# Minibinder variants against a halobacterial EthD domain-containing protein

The target was an EthD domain-containing protein from Halobacteria.

Target sequence: MADPSYPIEGQIVLLAGTQASVPLDQLPDLLERVQTYLREHRAAYDREYERINGPRAADYVCVEAGHWDTIGADLDLGEREQDAVRRAHDAQFERDGRRLDRSEEFEATLEIRDVLAITAEP

Starting minibinder: MSKHRRGRRGYLRVIVEIIDLDEGEPRVVVEYEGPENLDPEDPEVREKFYRRLKRRLFGHAEEFQAEVIARYDEDGTPYLYIRVRVRDPAAQ

Every structure and every effect on binding described here was computed, and none was measured in an experiment.

## 1. V30E

The replacement V30E, in the binder's second strand, was predicted to be damaging. Valine had rested against target L15 and T18, whereas the glutamate variant could not be placed reliably on the target. A charged group was probably ill suited to this largely nonpolar contact. The starting design remained the parent, the design on which the next variant was built.

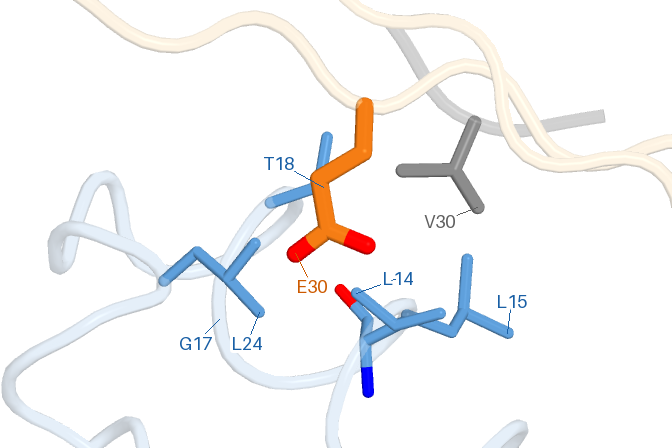
V30E is overlaid on the parent's pose near target L14, L15, T18 and L24, with the old side chain gray, the new one orange and target residues blue. Throughout, dashed lines are the polar contacts of just the one model drawn; some don't hold up in repeat predictions, and the text doesn't count them.

## 2. I18E and F49L

Together, I18E in the first strand and F49L in the first helix were predicted to be deleterious, and neither was kept. Binder I18 had packed against target Q11 and L14, while binder F49 had only grazed target L24. No dependable pose emerged for the variant. Placing a charge beside target L14 seemed the likelier cause, but the two effects could not be separated.

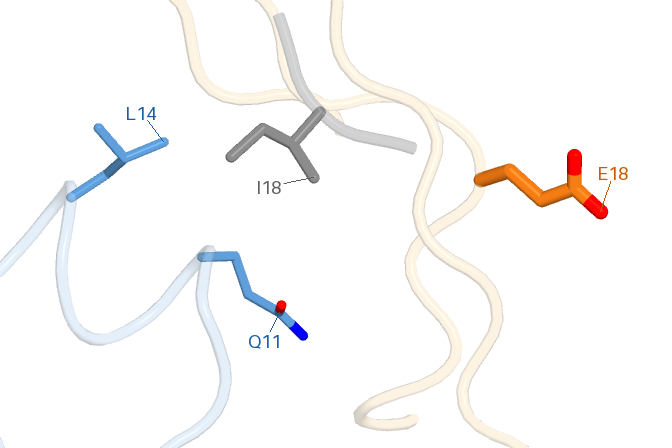
I18E is superimposed on the parent's pose beside target Q11 and L14.

## 3. F58A

In the loop after the binder's first helix, F58A was predicted to be damaging. The phenylalanine had lain against target G10 and L14, and with alanine the binding arrangement became uncertain. Glycine leaves room on a helix surface for a broad ring, and a methyl group was probably too small to fill it. F58 stayed.

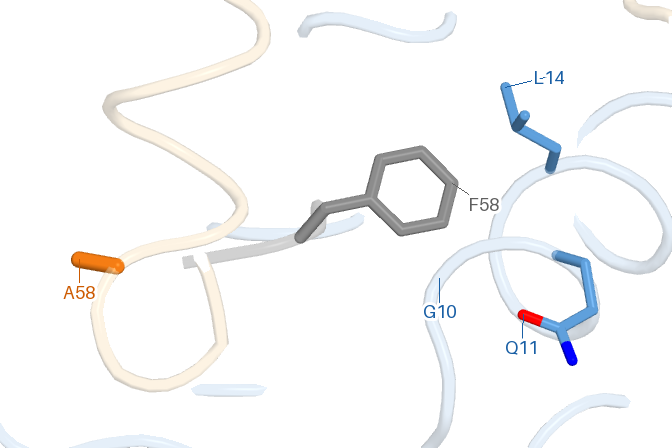
F58A is laid onto the parent's pose with target G10, Q11 and L14.

## 4. F58S

A serine at the same position, F58S, was predicted to be deleterious and was set aside. Again the modelled complex was too uncertain to reveal new contacts. Being small and polar, serine presumably could not cover target G10 and L14 as the ring had.

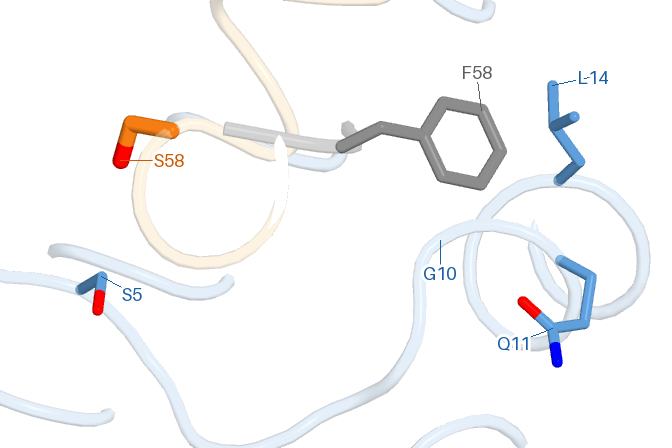
F58S appears on the parent's pose among target S5, G10, Q11 and L14.

## 5. L57F

L57F, in the first helix, was predicted to be highly advantageous. Leucine had touched target V13 and L14. Phenylalanine kept both, reached target L24 and P28, and formed a backbone-to-backbone hydrogen bond with target G10.

The binder also shifted: its H60 met target D3, while its I18 and V30 lost contact with target L14 and T18, respectively. The gain may have come from wider hydrophobic coverage, the altered pose or both. This variant became the parent.

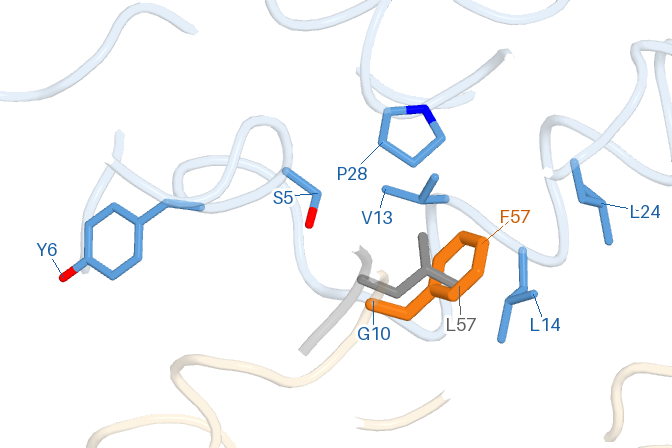
L57F is shown with target G10, V13, L14, L24 and P28.

## 6. I18Y and L53F

Pairing I18Y with the first-helix replacement L53F was predicted to be damaging. Tyrosine packed against target Q11 as isoleucine had, and phenylalanine turned a marginal contact with target L14 into a fuller one. However, binder D20 lost its hydrogen bond to target Q11, and binder D88 lost its salt bridge to target R56. The added bulk may have disturbed these polar contacts, though neither ring could be blamed individually. The parent was retained.

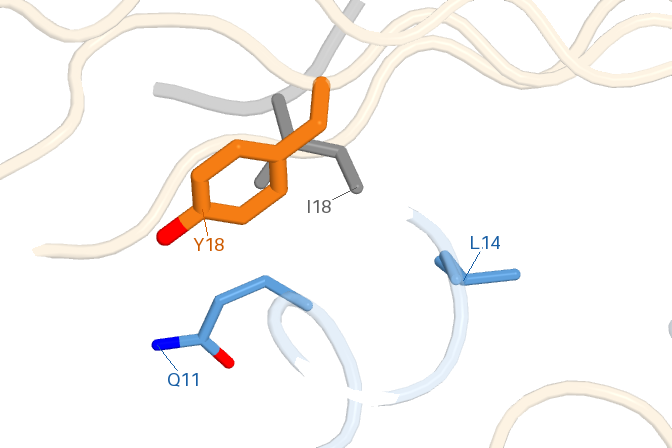
I18Y is drawn next to target Q11 and L14.

## 7. I18L

On its own, I18L was predicted to be deleterious. Leucine kept the contact with target Q11 and added one with target L14, and binder V30 regained target T18, so the contacts did not explain the result. One possibility was that isoleucine, which branches at its beta carbon, suited the strand better. I18 was kept.

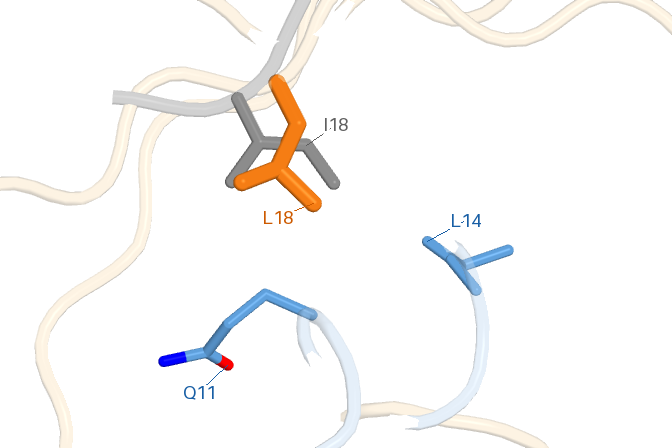
I18L is shown alongside target Q11 and L14.

## 8. P26K and D88N

The variant combining P26K in the second strand with D88N in a loop near the C-terminus was predicted to be beneficial. Aspartate had packed against target E9, putting two negative charges close together. Asparagine kept the packing without that repulsion, although the salt bridge to target R56 was lost. Proline had made no consistent target contact, and the new lysine lay near the similarly charged target R98. Binder I18 and V30 both picked up contacts with target L14.

Relief of the acidic clash may have helped, as may removing a proline, which cannot donate a backbone hydrogen bond within a sheet. Neither replacement was tested alone, and both were carried forward.

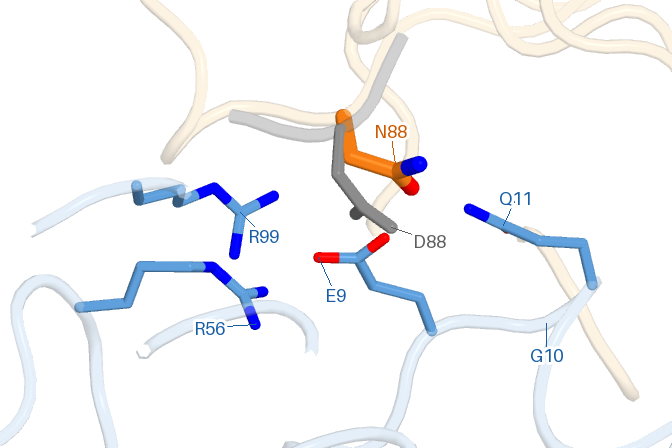
D88N is pictured with target E9, G10, Q11, R56 and R99.

## 9. F57V

F57V was predicted to be tolerated, leaving the design about level with the parent. Valine held on to target V13 and L14 and packed against G10, but no longer reached target L24 or P28. Meanwhile, binder Y32 gained packing against target L14 and hydrogen bonds to the backbone of target L14 and T18. Binder D20 was no longer close to the like charge of target E9, and binder V30 lost target L14.

These adjustments may have compensated for the smaller side chain, so a ring did not appear essential here. With no clear gain, the parent kept F57.

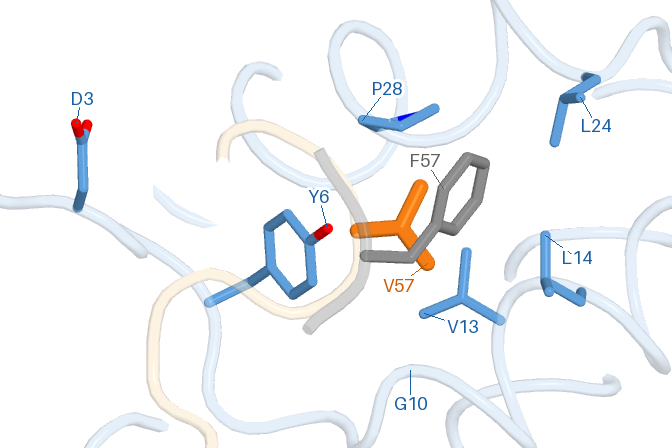
F57V is displayed among target G10, V13, L14, L24 and P28.

## 10. H60D

The loop replacement H60D was predicted to be damaging and was not adopted. Histidine had leaned on target D3 and Y6, whereas aspartate contacted target S5 instead. A new salt bridge between binder R52 and target D25 was not enough to compensate. Losing the ring's packing and adding an acid near target D3 were plausible costs.

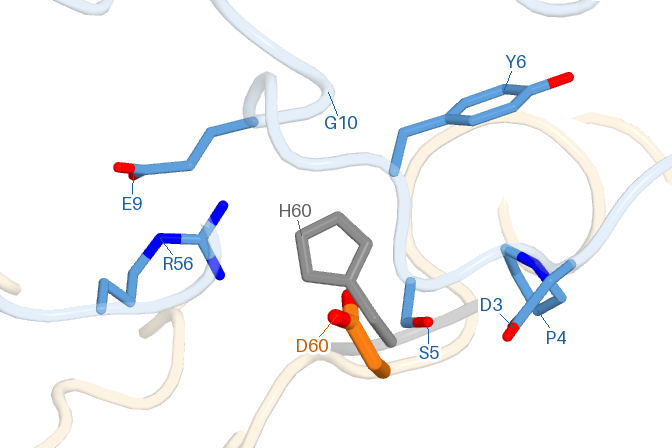
H60D is shown near target D3, P4, S5 and Y6.

## 11. F58N

With F58N, the effect was predicted to be severely deleterious. In this parent the ring had covered target G10, Q11 and L14, and the asparagine variant yielded no trustworthy pose. As with alanine and serine, the loss of a large nonpolar surface was the probable cause. The parent was unchanged.

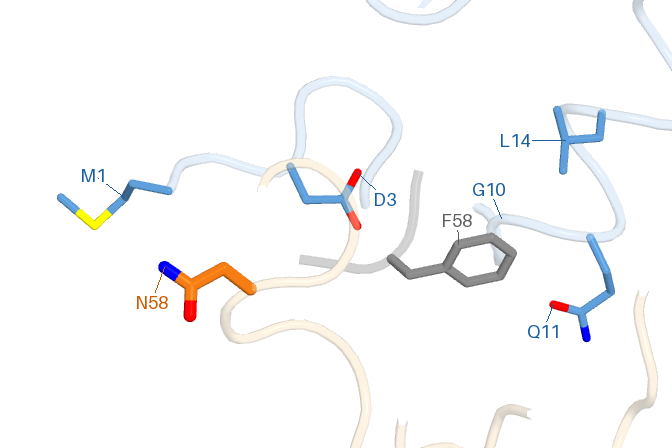
F58N is overlaid on the parent's pose near target G10, Q11 and L14.

## 12. T77E

In the fourth strand, T77E was predicted to be advantageous, and it passed into the parent. Neither threonine nor glutamate made a persistent contact with the target. Elsewhere, a hydrogen bond appeared between the backbone of binder P89 and target R56. The benefit may have been indirect, since local contacts did not account for it.

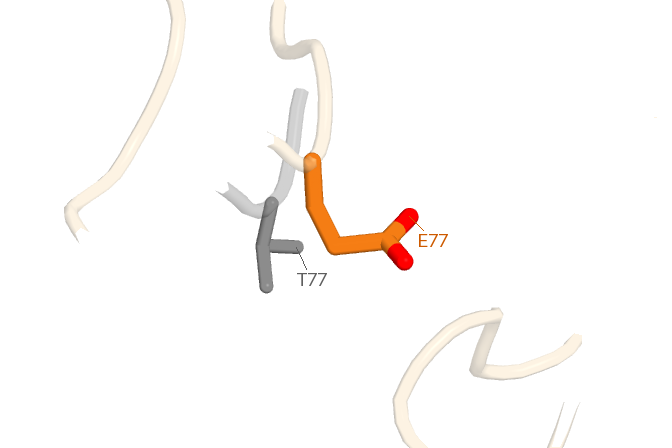
T77E is shown with no target residue near enough to draw.

## 13. V16L and F58H

Combining V16L in the first strand with F58H was predicted to be highly damaging, and both were dropped. Binder V16 had lacked any stable target contact, while binder F58 had sat against target G10, Q11 and L14. The variant could not be positioned with confidence. Histidine is aromatic but smaller and more polar than phenylalanine, and the other results at position 58 made it the likelier cause, although V16L may have contributed.

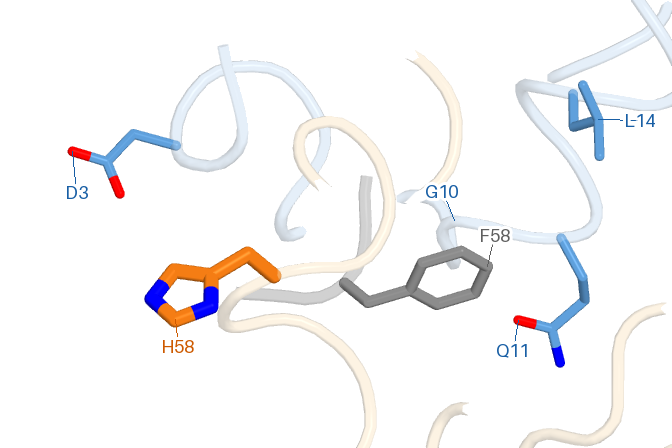
F58H is drawn with target D3, G10, Q11 and L14.

## 14. V30E

Tried again in the current parent, V30E was predicted to be deleterious. Valine had by now been packing against target L14, L15 and T18, whereas glutamate only brushed T18. Binder L53 gained contact with target L14, but backbone hydrogen bonds from binder R56 to target S5 and from binder G59 to target D3 disappeared. The agreement between two backgrounds suggested that this patch favored a nonpolar side chain over an acid. V30 stayed.

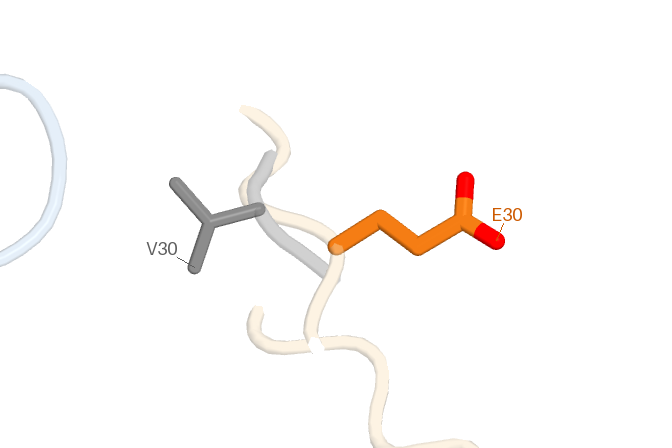
V30E is shown with the parent binder laid onto the variant's pose and no target residue close enough to draw.

## 15. V16I

The first-strand replacement V16I was predicted to be beneficial and was carried forward. Valine had made no lasting contact, while isoleucine, one carbon larger, lightly touched target L14 and L24. It may have extended the hydrophobic interface while preserving the beta branching that suits a strand.

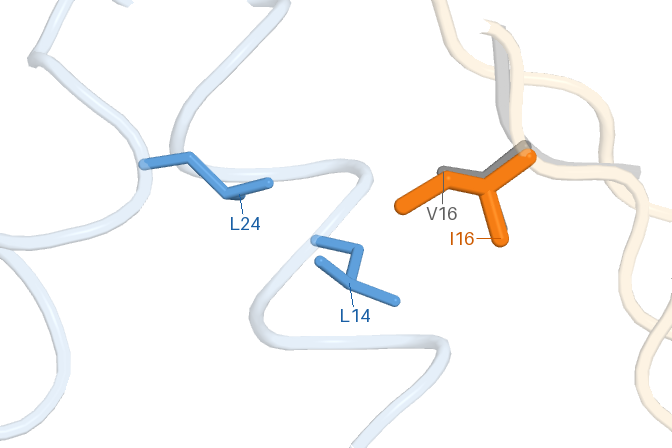
V16I is pictured beside target L14 and L24.

## 16. A91I

Near the binder's C-terminus, A91I was predicted to be neutral. Alanine had only skimmed target P55. Isoleucine formed a backbone-to-backbone hydrogen bond with that residue and packed against target R56, and binder D20 gained a salt bridge with target R95. The extra contacts brought no clear advantage, perhaps because holding a chain end in place carries its own cost. A91 was retained.

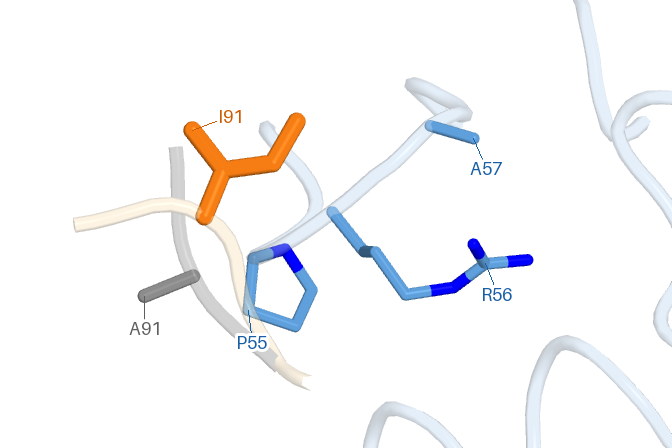
A91I is shown with target P55, R56 and A57.

## The resulting design and what the target favored

The best design was variant 15, which carried V16I, P26K, L57F, T77E and D88N. Together these replacements were predicted to be highly advantageous relative to the start, and the interface was modelled with confidence.

Final minibinder: MSKHRRGRRGYLRVIIEIIDLDEGEKRVVVEYEGPENLDPEDPEVREKFYRRLKRRFFGHAEEFQAEVIARYDEDGEPYLYIRVRVRNPAAQ

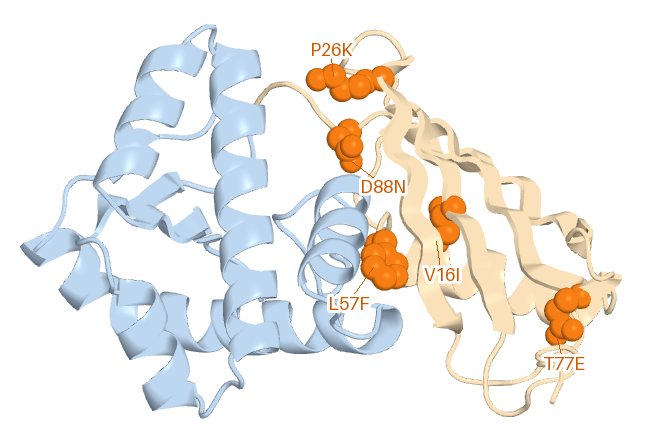
The whole final complex is shown with the target pale blue, the binder pale orange and the side chains that differ from the start as orange spheres.

The predictions favored a hydrophobic binder face centered on target L14. Binder position 58 was best served by phenylalanine over target G10, Q11 and L14. Position 57, facing target V13 and L14, was more flexible: phenylalanine far outperformed leucine, yet valine matched phenylalanine in a later parent. On the binder's strands, beta-branched nonpolar residues were preferred, namely I16, I18 and V30.

Around this center, the predictions favored histidine over aspartate at binder position 60, beside target D3 and Y6. They also favored binder E77 and the pair K26 and N88, with the neutral asparagine facing target E9. The final model held salt bridges from binder D22 to target R99, binder E23 to target R95 and R98, and binder R56 to target D29, though no variant tested them.

The changes to avoid, by these predictions, were a small or polar residue at binder position 58, an acid at 30 or 60, and leucine at 18. Glutamate and tyrosine at 18 also looked unfavorable, although each was tried only alongside a second replacement.